# Designing an antibody against an ArsC family protein

How can a binder cover a surface crowded with charged and polar side chains without paying too much for the water it displaces? This site, on an ArsC family protein from Bacteriovoracales, mixes acidic and basic residues with small nonpolar patches across helices and loops. Buried polar groups need new partners, while nonpolar patches need a matching shape.

Target sequence: MYTMYGIKNCDTVKKAMKELESKNIAFDFFDFKKEVPSKEKILEWKKAMGEWPVNTKGRTYKIIKDDFEAATDAGKITLITENLSAVKRPILEKKGKVVCFGFDKTVYGEL

Starting antibody Fv: VH: EVQLVESGGGLVQPGGSLRLSCAASGFTLSNTTMSWVRQAPGKGLEWVSVINQDLLAYYADSVKGRFTISRHNSKNTLYLQMNSLRAEDTAVYYCARLRFKKDVWGQGTTVTVSS VL: DIVMTQSPSFLSASVGDRVTITCRASQGDFFYDVAWYQQKPGKAPKLLIYANKKRKSGVPSRFSGSGSGTEFTLTISSLQPEDFATYYCQQYYFFSNWTFGQGTKLEIK

Folding the sequences together gives this model.
Amino acid sequence: MYTMYGIKNCDTVKKAMKELESKNIAFDFFDFKKEVPSKEKILEWKKAMGEWPVNTKGRTYKIIKDDFEAATDAGKITLITENLSAVKRPILEKKGKVVCFGFDKTVYGEL
Amino acid sequence: EVQLVESGGGLVQPGGSLRLSCAASGFTLSNTTMSWVRQAPGKGLEWVSVINQDLLAYYADSVKGRFTISRHNSKNTLYLQMNSLRAEDTAVYYCARLRFKKDVWGQGTTVTVSS
Amino acid sequence: DIVMTQSPSFLSASVGDRVTITCRASQGDFFYDVAWYQQKPGKAPKLLIYANKKRKSGVPSRFSGSGSGTEFTLTISSLQPEDFATYYCQQYYFFSNWTFGQGTKLEIK
């Protein structure tokens, strides 16, 4: 069972969804426009990625960078939930375990 | 210079409505989370509502269903629509960017709900 | 819901005194990011301390924050005439769970 996290209108997320659909892979979509991921989920992503699950080259992260660097871990979680467009997306999970951060043609092609 | 300026407060009867406005300058409202915080006379600070960068909004239980937070990006203005007002809603209402080192508050606008 | 409880609610002190205000969270299994605010009558609150212990730029060094777990402390090392105000803690834990303490009024003896 796959779950994709992201924002449906994002071009990268749309590409990822189309790739899964073309392979007839069923998935649930967690829409950041409708729900905020739990603290526990954000920490799981951090562990899997080895760093906070943010796109440090993105416009949203650059806006919040000074606050993010100054915050405690709790504050970083709050900043992420306030600024979900900074999350490196989509995030694809299989049975609750991260498969891929972002759209990687090699990873998605081998599913 | 970063500023928040609230307006739209006043005297209103119970059951009435008001819309508060908060004009922001020196930063872009759509790039950050914005809050309304209120303070009843002689009382402490009470968080009222928050809206994030993606327009997801949350409300204190005391105002849920009656108040709506929103913003207009091109006007760089935050709003609080207050319906079905009650005497306990009497307070100074602050517009705030509750950010760590970038925290900023307006000077407040007074809402008085009285017959 | 998380409740932040400050003590004392009222404190009378003299210029030059060291004062300590405590803020305690009602639940122990969470990480907290605590801020401290100063509010003078008729004015909006002013941020003093964020991220539990970091002083905002322009805040005098006599203000310090400390704490972890469920207990957080604001300390003023040598009280000045301009420090007489009401002080609030605020926690930032999760998007929909932002709360202020009830306040501590600090008055001149």

All structures and binding effects here are inferred by computation, not observed in experiments. Residues are numbered sequentially along each chain, without an antibody numbering scheme.

At the start, heavy-chain Arg99 and Asp54 form salt bridges with target Glu82 and Lys33, respectively, and light-chain Asp33 hydrogen-bonds to target Thr72. Aromatic residues from both CDR3 loops supply packing. Each mutant is made from, and compared with, the incumbent, meaning the best design so far.

## Light-chain Phe31 to tryptophan and Asp33 to asparagine

With tryptophan in place of light-chain Phe31 and asparagine in place of light-chain Asp33, the mutant scores far below the incumbent. In CDR-L1, Phe31 only grazes target Ala74, whereas Asp33 bonds to target Thr72 and rests against Gly75. The mutant cannot be placed reliably on the target. Either the larger ring or the lost charge could be responsible.

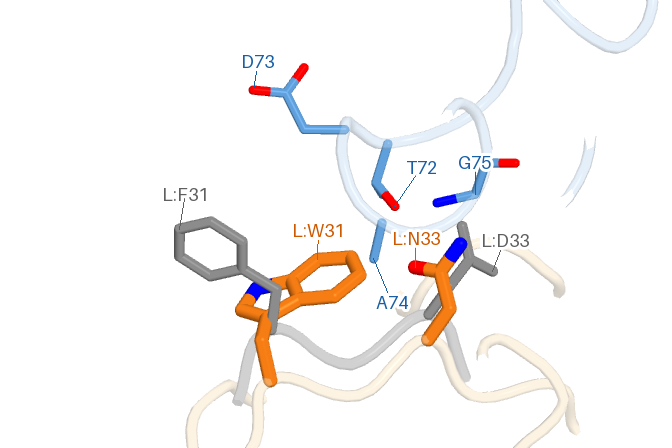
Light-chain Phe31 to tryptophan and Asp33 to asparagine, overlaid on the earlier pose, with old side chains gray, new ones orange and target Thr72 through Gly75 blue. Throughout, dashed lines are the polar contacts of just the one model drawn; the description keeps to bonds found in a majority of the models.

## Heavy-chain Arg99 to proline and Lys101 to glutamate, light-chain Tyr50 to valine

Proline in place of heavy-chain Arg99, glutamate in place of heavy-chain Lys101 and valine in place of light-chain Tyr50 make predicted affinity far lower. Arg99 gives up its salt bridge to target Glu82, while the other two original residues merely brush target Asp66 and Ala70. No dependable complex emerges. Making CDR-H3 more negative beside an acidic surface is plausibly costly, and proline may also distort the loop.

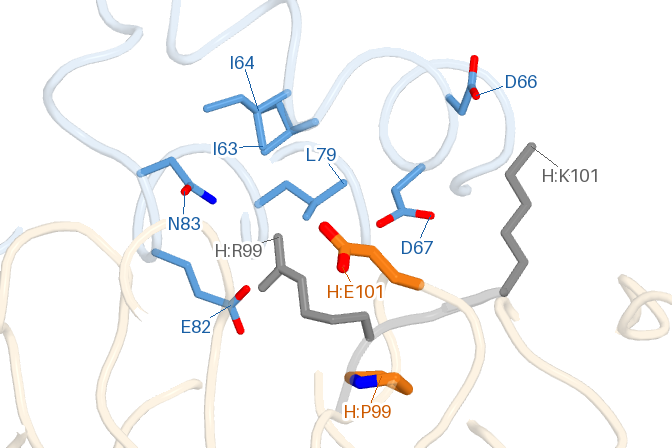
Heavy-chain Arg99 to proline and Lys101 to glutamate, overlaid on the earlier pose near target Asp66, Asp67 and Glu82.

## Heavy-chain Leu56 to glutamine

Glutamine in place of heavy-chain Leu56 scores below the incumbent. This CDR-H2 leucine lightly touches the target loop from Lys33 to Val36, and with glutamine the binding geometry becomes uncertain. A nonpolar side chain may suit the loop because even lysine and glutamate offer hydrocarbon stems to lean on.

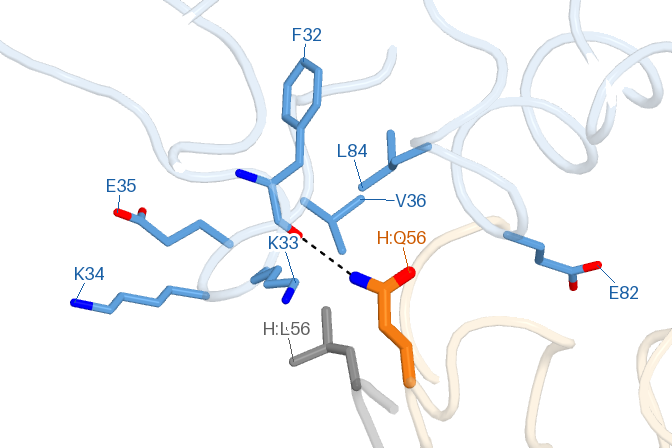
Heavy-chain Leu56 to glutamine, beside target Phe32 through Val36.

## Heavy-chain Phe100 to tyrosine, light-chain Phe31 to leucine

With tyrosine in place of heavy-chain Phe100 and leucine in place of light-chain Phe31, predicted affinity is higher. The CDR-H3 ring stays against target Asp67 and Ala71 and trades Leu79 for Ala70. Light-chain Leu31, like its predecessor, hardly reaches target Ala74. Tyrosine may suit a partly polar surface, but it shows no new hydrogen bond, and neither mutation can be credited alone. Both are carried forward.

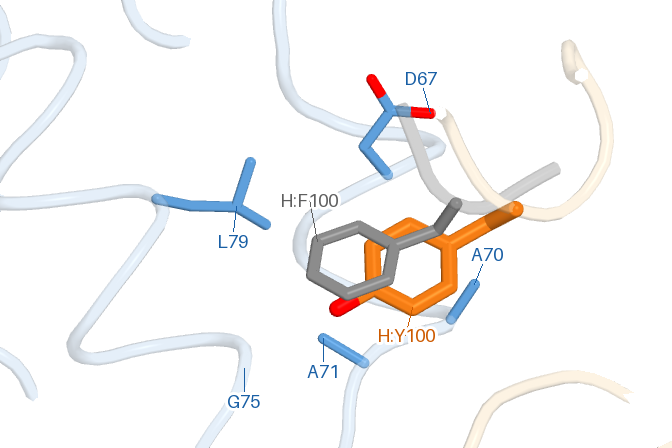
Heavy-chain Phe100 to tyrosine, with target Asp67, Ala70, Ala71 and Leu79.

## Heavy-chain Asn52 and light-chain Phe95 to leucine

Leucine in place of both heavy-chain Asn52 and light-chain Phe95 scores about level with the incumbent. Heavy-chain position 52 exchanges a hydrogen bond to the backbone of target Glu82 for packing. Light-chain Leu95 keeps contact with that glutamate and adds target Val36 and Thr81. With smaller shifts elsewhere, the gains and losses may cancel. Neither mutation is kept.

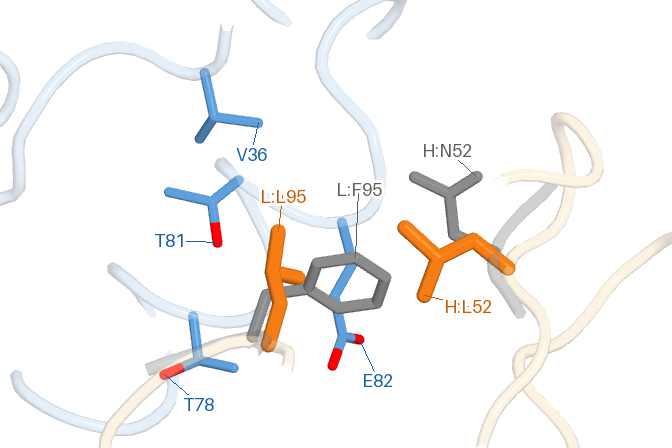
Heavy-chain Asn52 and light-chain Phe95 to leucine, near target Val36, Thr81 and Glu82.

## Light-chain Phe94 to tyrosine

Tyrosine in place of light-chain Phe94 leaves predicted affinity essentially unchanged. The CDR-L3 ring still meets target Lys39 and Thr81, swaps Val36 for Ser38, and gains a hydrogen bond to the backbone of Pro37. That bond may only repay the cost of taking the hydroxyl out of water. Phenylalanine stays.

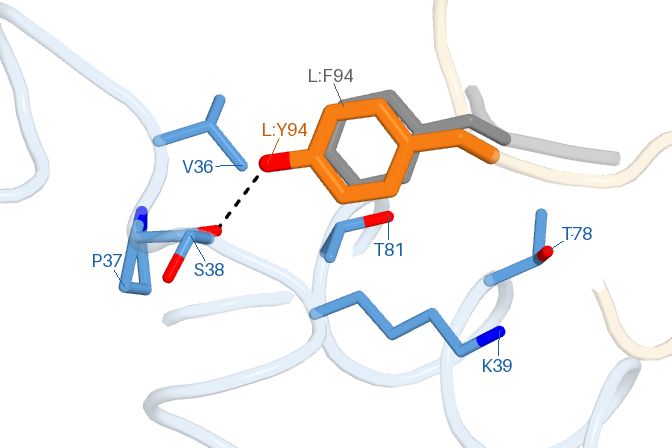
Light-chain Phe94 to tyrosine, with target Val36 through Lys39 and Thr81.

## Heavy-chain Asn31 to aspartate, Gln53 to threonine and Asp54 to glutamate

A heavy chain with aspartate in place of Asn31, threonine in place of Gln53 and glutamate in place of Asp54 scores above the incumbent. Asp31 retains contact with target Ile63 and adds a salt bridge to target Arg59. Thr53 replaces a hydrogen bond to target Asn83 with bonds to the backbone of target Glu82.

In the incumbent's model, heavy-chain Asp54 now only skirts target Lys33, Leu84 and Ser85. Glutamate, one methylene longer, forms a salt bridge with the first, lies against the second and hydrogen-bonds to the third. Better reach and charge pairing probably help, although the individual shares are unknown. All three mutations enter the incumbent.

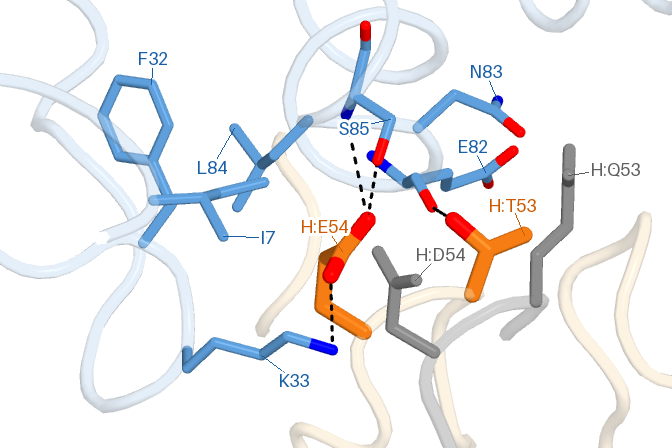
Heavy-chain Gln53 to threonine and Asp54 to glutamate, with target Lys33 and Glu82 through Ser85.

## Heavy-chain Arg99 to tyrosine, light-chain Lys54 to phenylalanine

With tyrosine in place of heavy-chain Arg99 and phenylalanine in place of light-chain Lys54, predicted affinity is much lower. The arginine lies along target Asp67 and Leu79 and pairs with Glu82, while the lysine bonds to the backbone of target Ala70. Neutral rings cannot reproduce these charged groups, which may explain why the mutant finds no convincing placement.

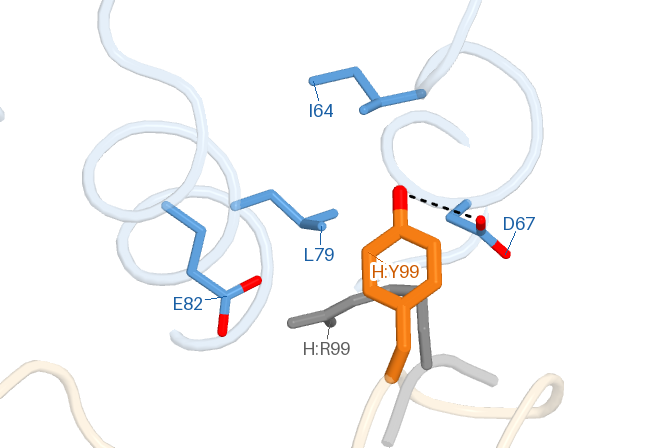
Heavy-chain Arg99 to tyrosine, among target Ile64, Asp67, Leu79 and Glu82.

## Light-chain Asp33 to asparagine, Asn52 to histidine and Phe94 to glutamate

The light chain takes asparagine in place of Asp33, histidine in place of Asn52 and glutamate in place of Phe94, and the mutant scores far below the incumbent. Asn52 is marginal, but Asp33 bonds to both the backbone and side chain of target Thr72. Phe94 covers target Val36, Ser38, Lys39, Ile77 and Thr81. Burying a carboxylate there is probably expensive, though the new complex is too uncertain to single out a cause.

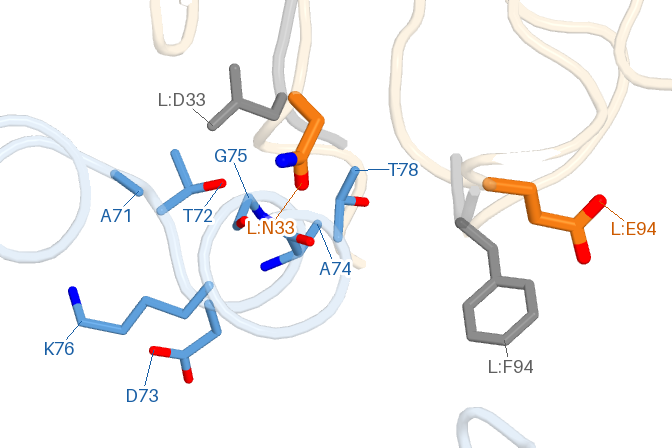
Light-chain Asp33 to asparagine and Phe94 to glutamate, overlaid on the earlier pose near target Thr72, Gly75 and Thr78.

## Heavy-chain Leu56 to isoleucine

Isoleucine in place of heavy-chain Leu56 scores on a par with the incumbent. Leucine by now sits against target Lys33 through Val36, and its isomer does the same, although heavy-chain Glu54 loses contact with target Leu84. Alongside the glutamine result, this suggests that nonpolar character matters more than branching. Leucine is retained.

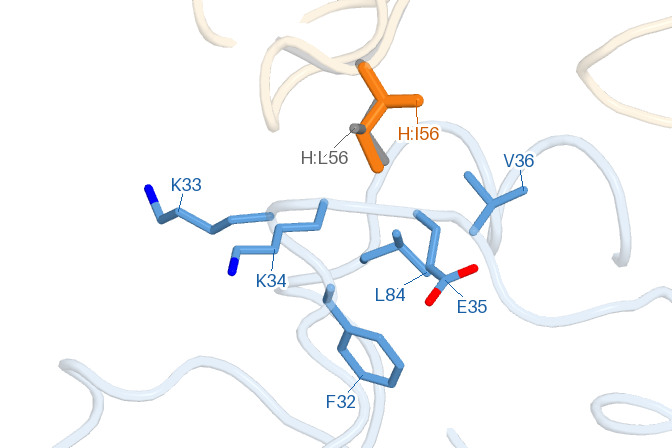
Heavy-chain Leu56 to isoleucine, with target Phe32 through Val36 and Leu84.

## Light-chain Trp98 to tyrosine

With tyrosine in place of light-chain Trp98, predicted affinity holds about steady. Tryptophan presses against target Thr78 and Glu82, whereas tyrosine hydrogen-bonds to that glutamate. The polar bond seems to compensate for the lost ring surface, and the incumbent stands.

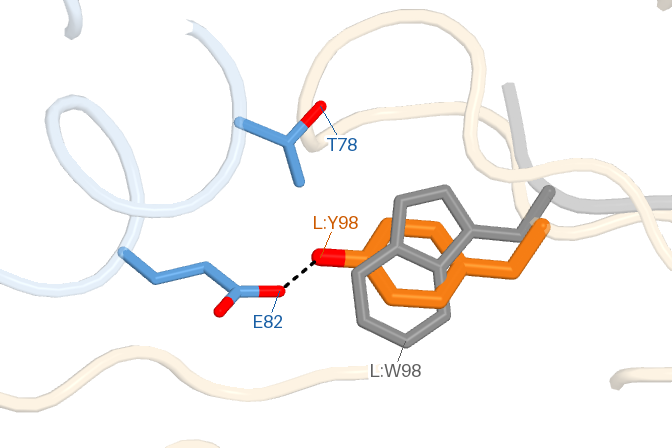
Light-chain Trp98 to tyrosine, beside target Thr78 and Glu82.

## Heavy-chain Arg99 to asparagine, light-chain Asp33 to glycine

Asparagine in place of heavy-chain Arg99, together with glycine in place of light-chain Asp33, scores far below the incumbent. Asparagine lacks the length and charge that pair arginine with target Glu82, and glycine has no side chain to offer target Thr72. The mutant has no trustworthy binding geometry, and either loss, or both, could be the reason.

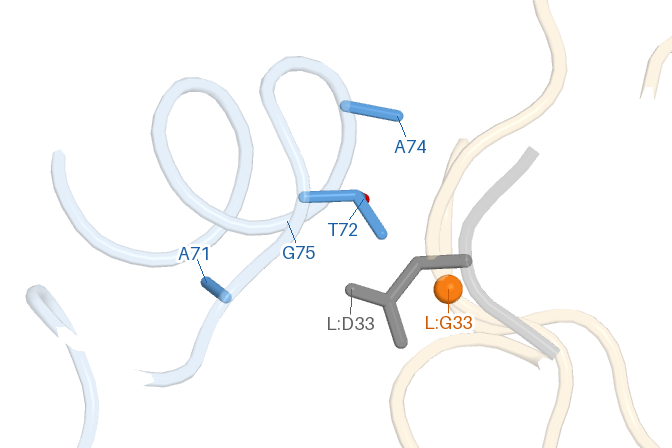
Light-chain Asp33 to glycine, overlaid on the earlier pose near target Thr72 and Gly75.

## Heavy-chain Lys101 to leucine

Leucine in place of heavy-chain Lys101 gives higher predicted affinity. Despite its complementary charge, the lysine scarcely meets target Asp67. Leucine settles against target Asp66, and its backbone hydrogen-bonds to Asp67. Elsewhere, heavy-chain Thr33 bonds to target Glu82, heavy-chain Tyr100 reaches target Leu79, and light-chain Tyr93 bonds to target Lys39. Shedding a charge that forms no salt bridge may let CDR-H3 seat more closely. The mutation is kept.

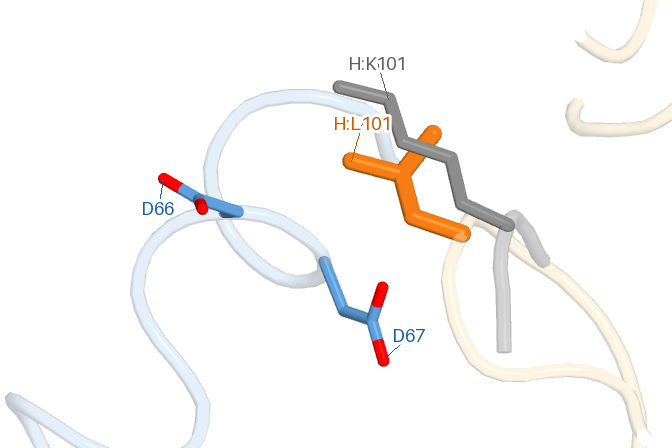
Heavy-chain Lys101 to leucine, beside target Asp66 and Asp67.

## Light-chain Tyr32 to isoleucine

Isoleucine in place of light-chain Tyr32 roughly ties with the incumbent. Both side chains only skim target Ala74, so the position appears peripheral. Light-chain Phe30 gains contact with target Leu43, while light-chain Asp33 loses part of its hold on target Thr72. These and other shifts seem to balance, and tyrosine remains.

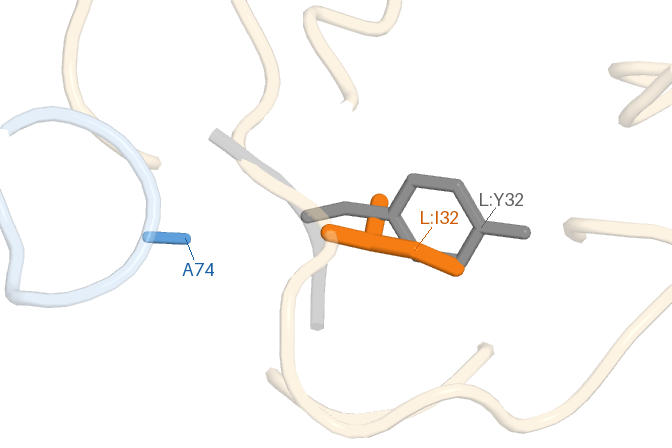
Light-chain Tyr32 to isoleucine, near target Ala74.

## Heavy-chain Leu56 to isoleucine and Tyr100 to proline

With isoleucine in place of heavy-chain Leu56 and proline in place of heavy-chain Tyr100, predicted affinity is lower. Isoleucine preserves contact with target Lys33 through Glu35 and adds Val36. Proline, however, just grazes target Asp67, where tyrosine covers Asp67, Ala71 and Leu79. Heavy-chain Arg99 also switches its salt bridge from target Glu82 to Asp67. Since isoleucine alone is neutral in an earlier incumbent, proline is the likelier cause. Neither mutation is kept.

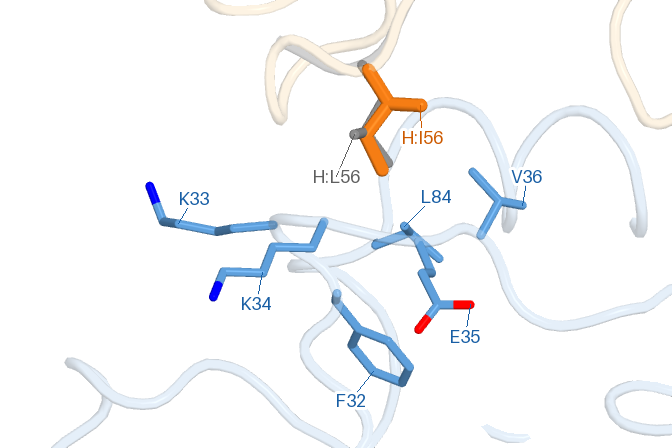
Heavy-chain Leu56 to isoleucine, alongside target Phe32 through Val36.

## The best design and what the target asks of it

The best design is the mutant that introduces heavy-chain Leu101, and it scores far above the start. It also carries heavy-chain Asp31, Thr53, Glu54 and Tyr100, and light-chain Leu31.

Final antibody Fv: VH: EVQLVESGGGLVQPGGSLRLSCAASGFTLSDTTMSWVRQAPGKGLEWVSVINTELLAYYADSVKGRFTISRHNSKNTLYLQMNSLRAEDTAVYYCARLRYLKDVWGQGTTVTVSS VL: DIVMTQSPSFLSASVGDRVTITCRASQGDFLYDVAWYQQKPGKAPKLLIYANKKRKSGVPSRFSGSGSGTEFTLTISSLQPEDFATYYCQQYYFFSNWTFGQGTKLEIK

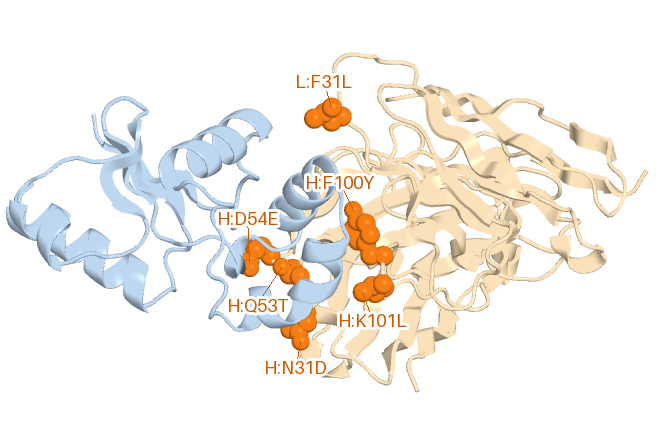
The whole final complex, with the target pale blue, the binder pale orange and side chains that differ from the start as orange spheres.

The predictions favor charges that reach a definite partner: heavy-chain Arg99 for target Glu82, heavy-chain Asp31 and Glu54 for target Arg59 and Lys33, and light-chain Asp33 for target Thr72. Target Glu82 is a hub, also receiving hydrogen bonds from heavy-chain Thr33 and Thr53.

Around these polar contacts, the models favor aliphatic side chains at heavy-chain positions 56 and 101, and aromatic rings at heavy-chain 100 and light-chain 94. Light-chain positions 32, 94 and 98 tolerate some exchange among nonpolar or aromatic residues, without predicted gain.

The predictions argue against glutamine at heavy-chain 56 and, less directly, against proline at heavy-chain 99 or 100 and an acid at light-chain 94. Every mutant that replaces heavy-chain Arg99 or light-chain Asp33 scores far below its incumbent. Although neither residue is changed alone, keeping both is the safer choice.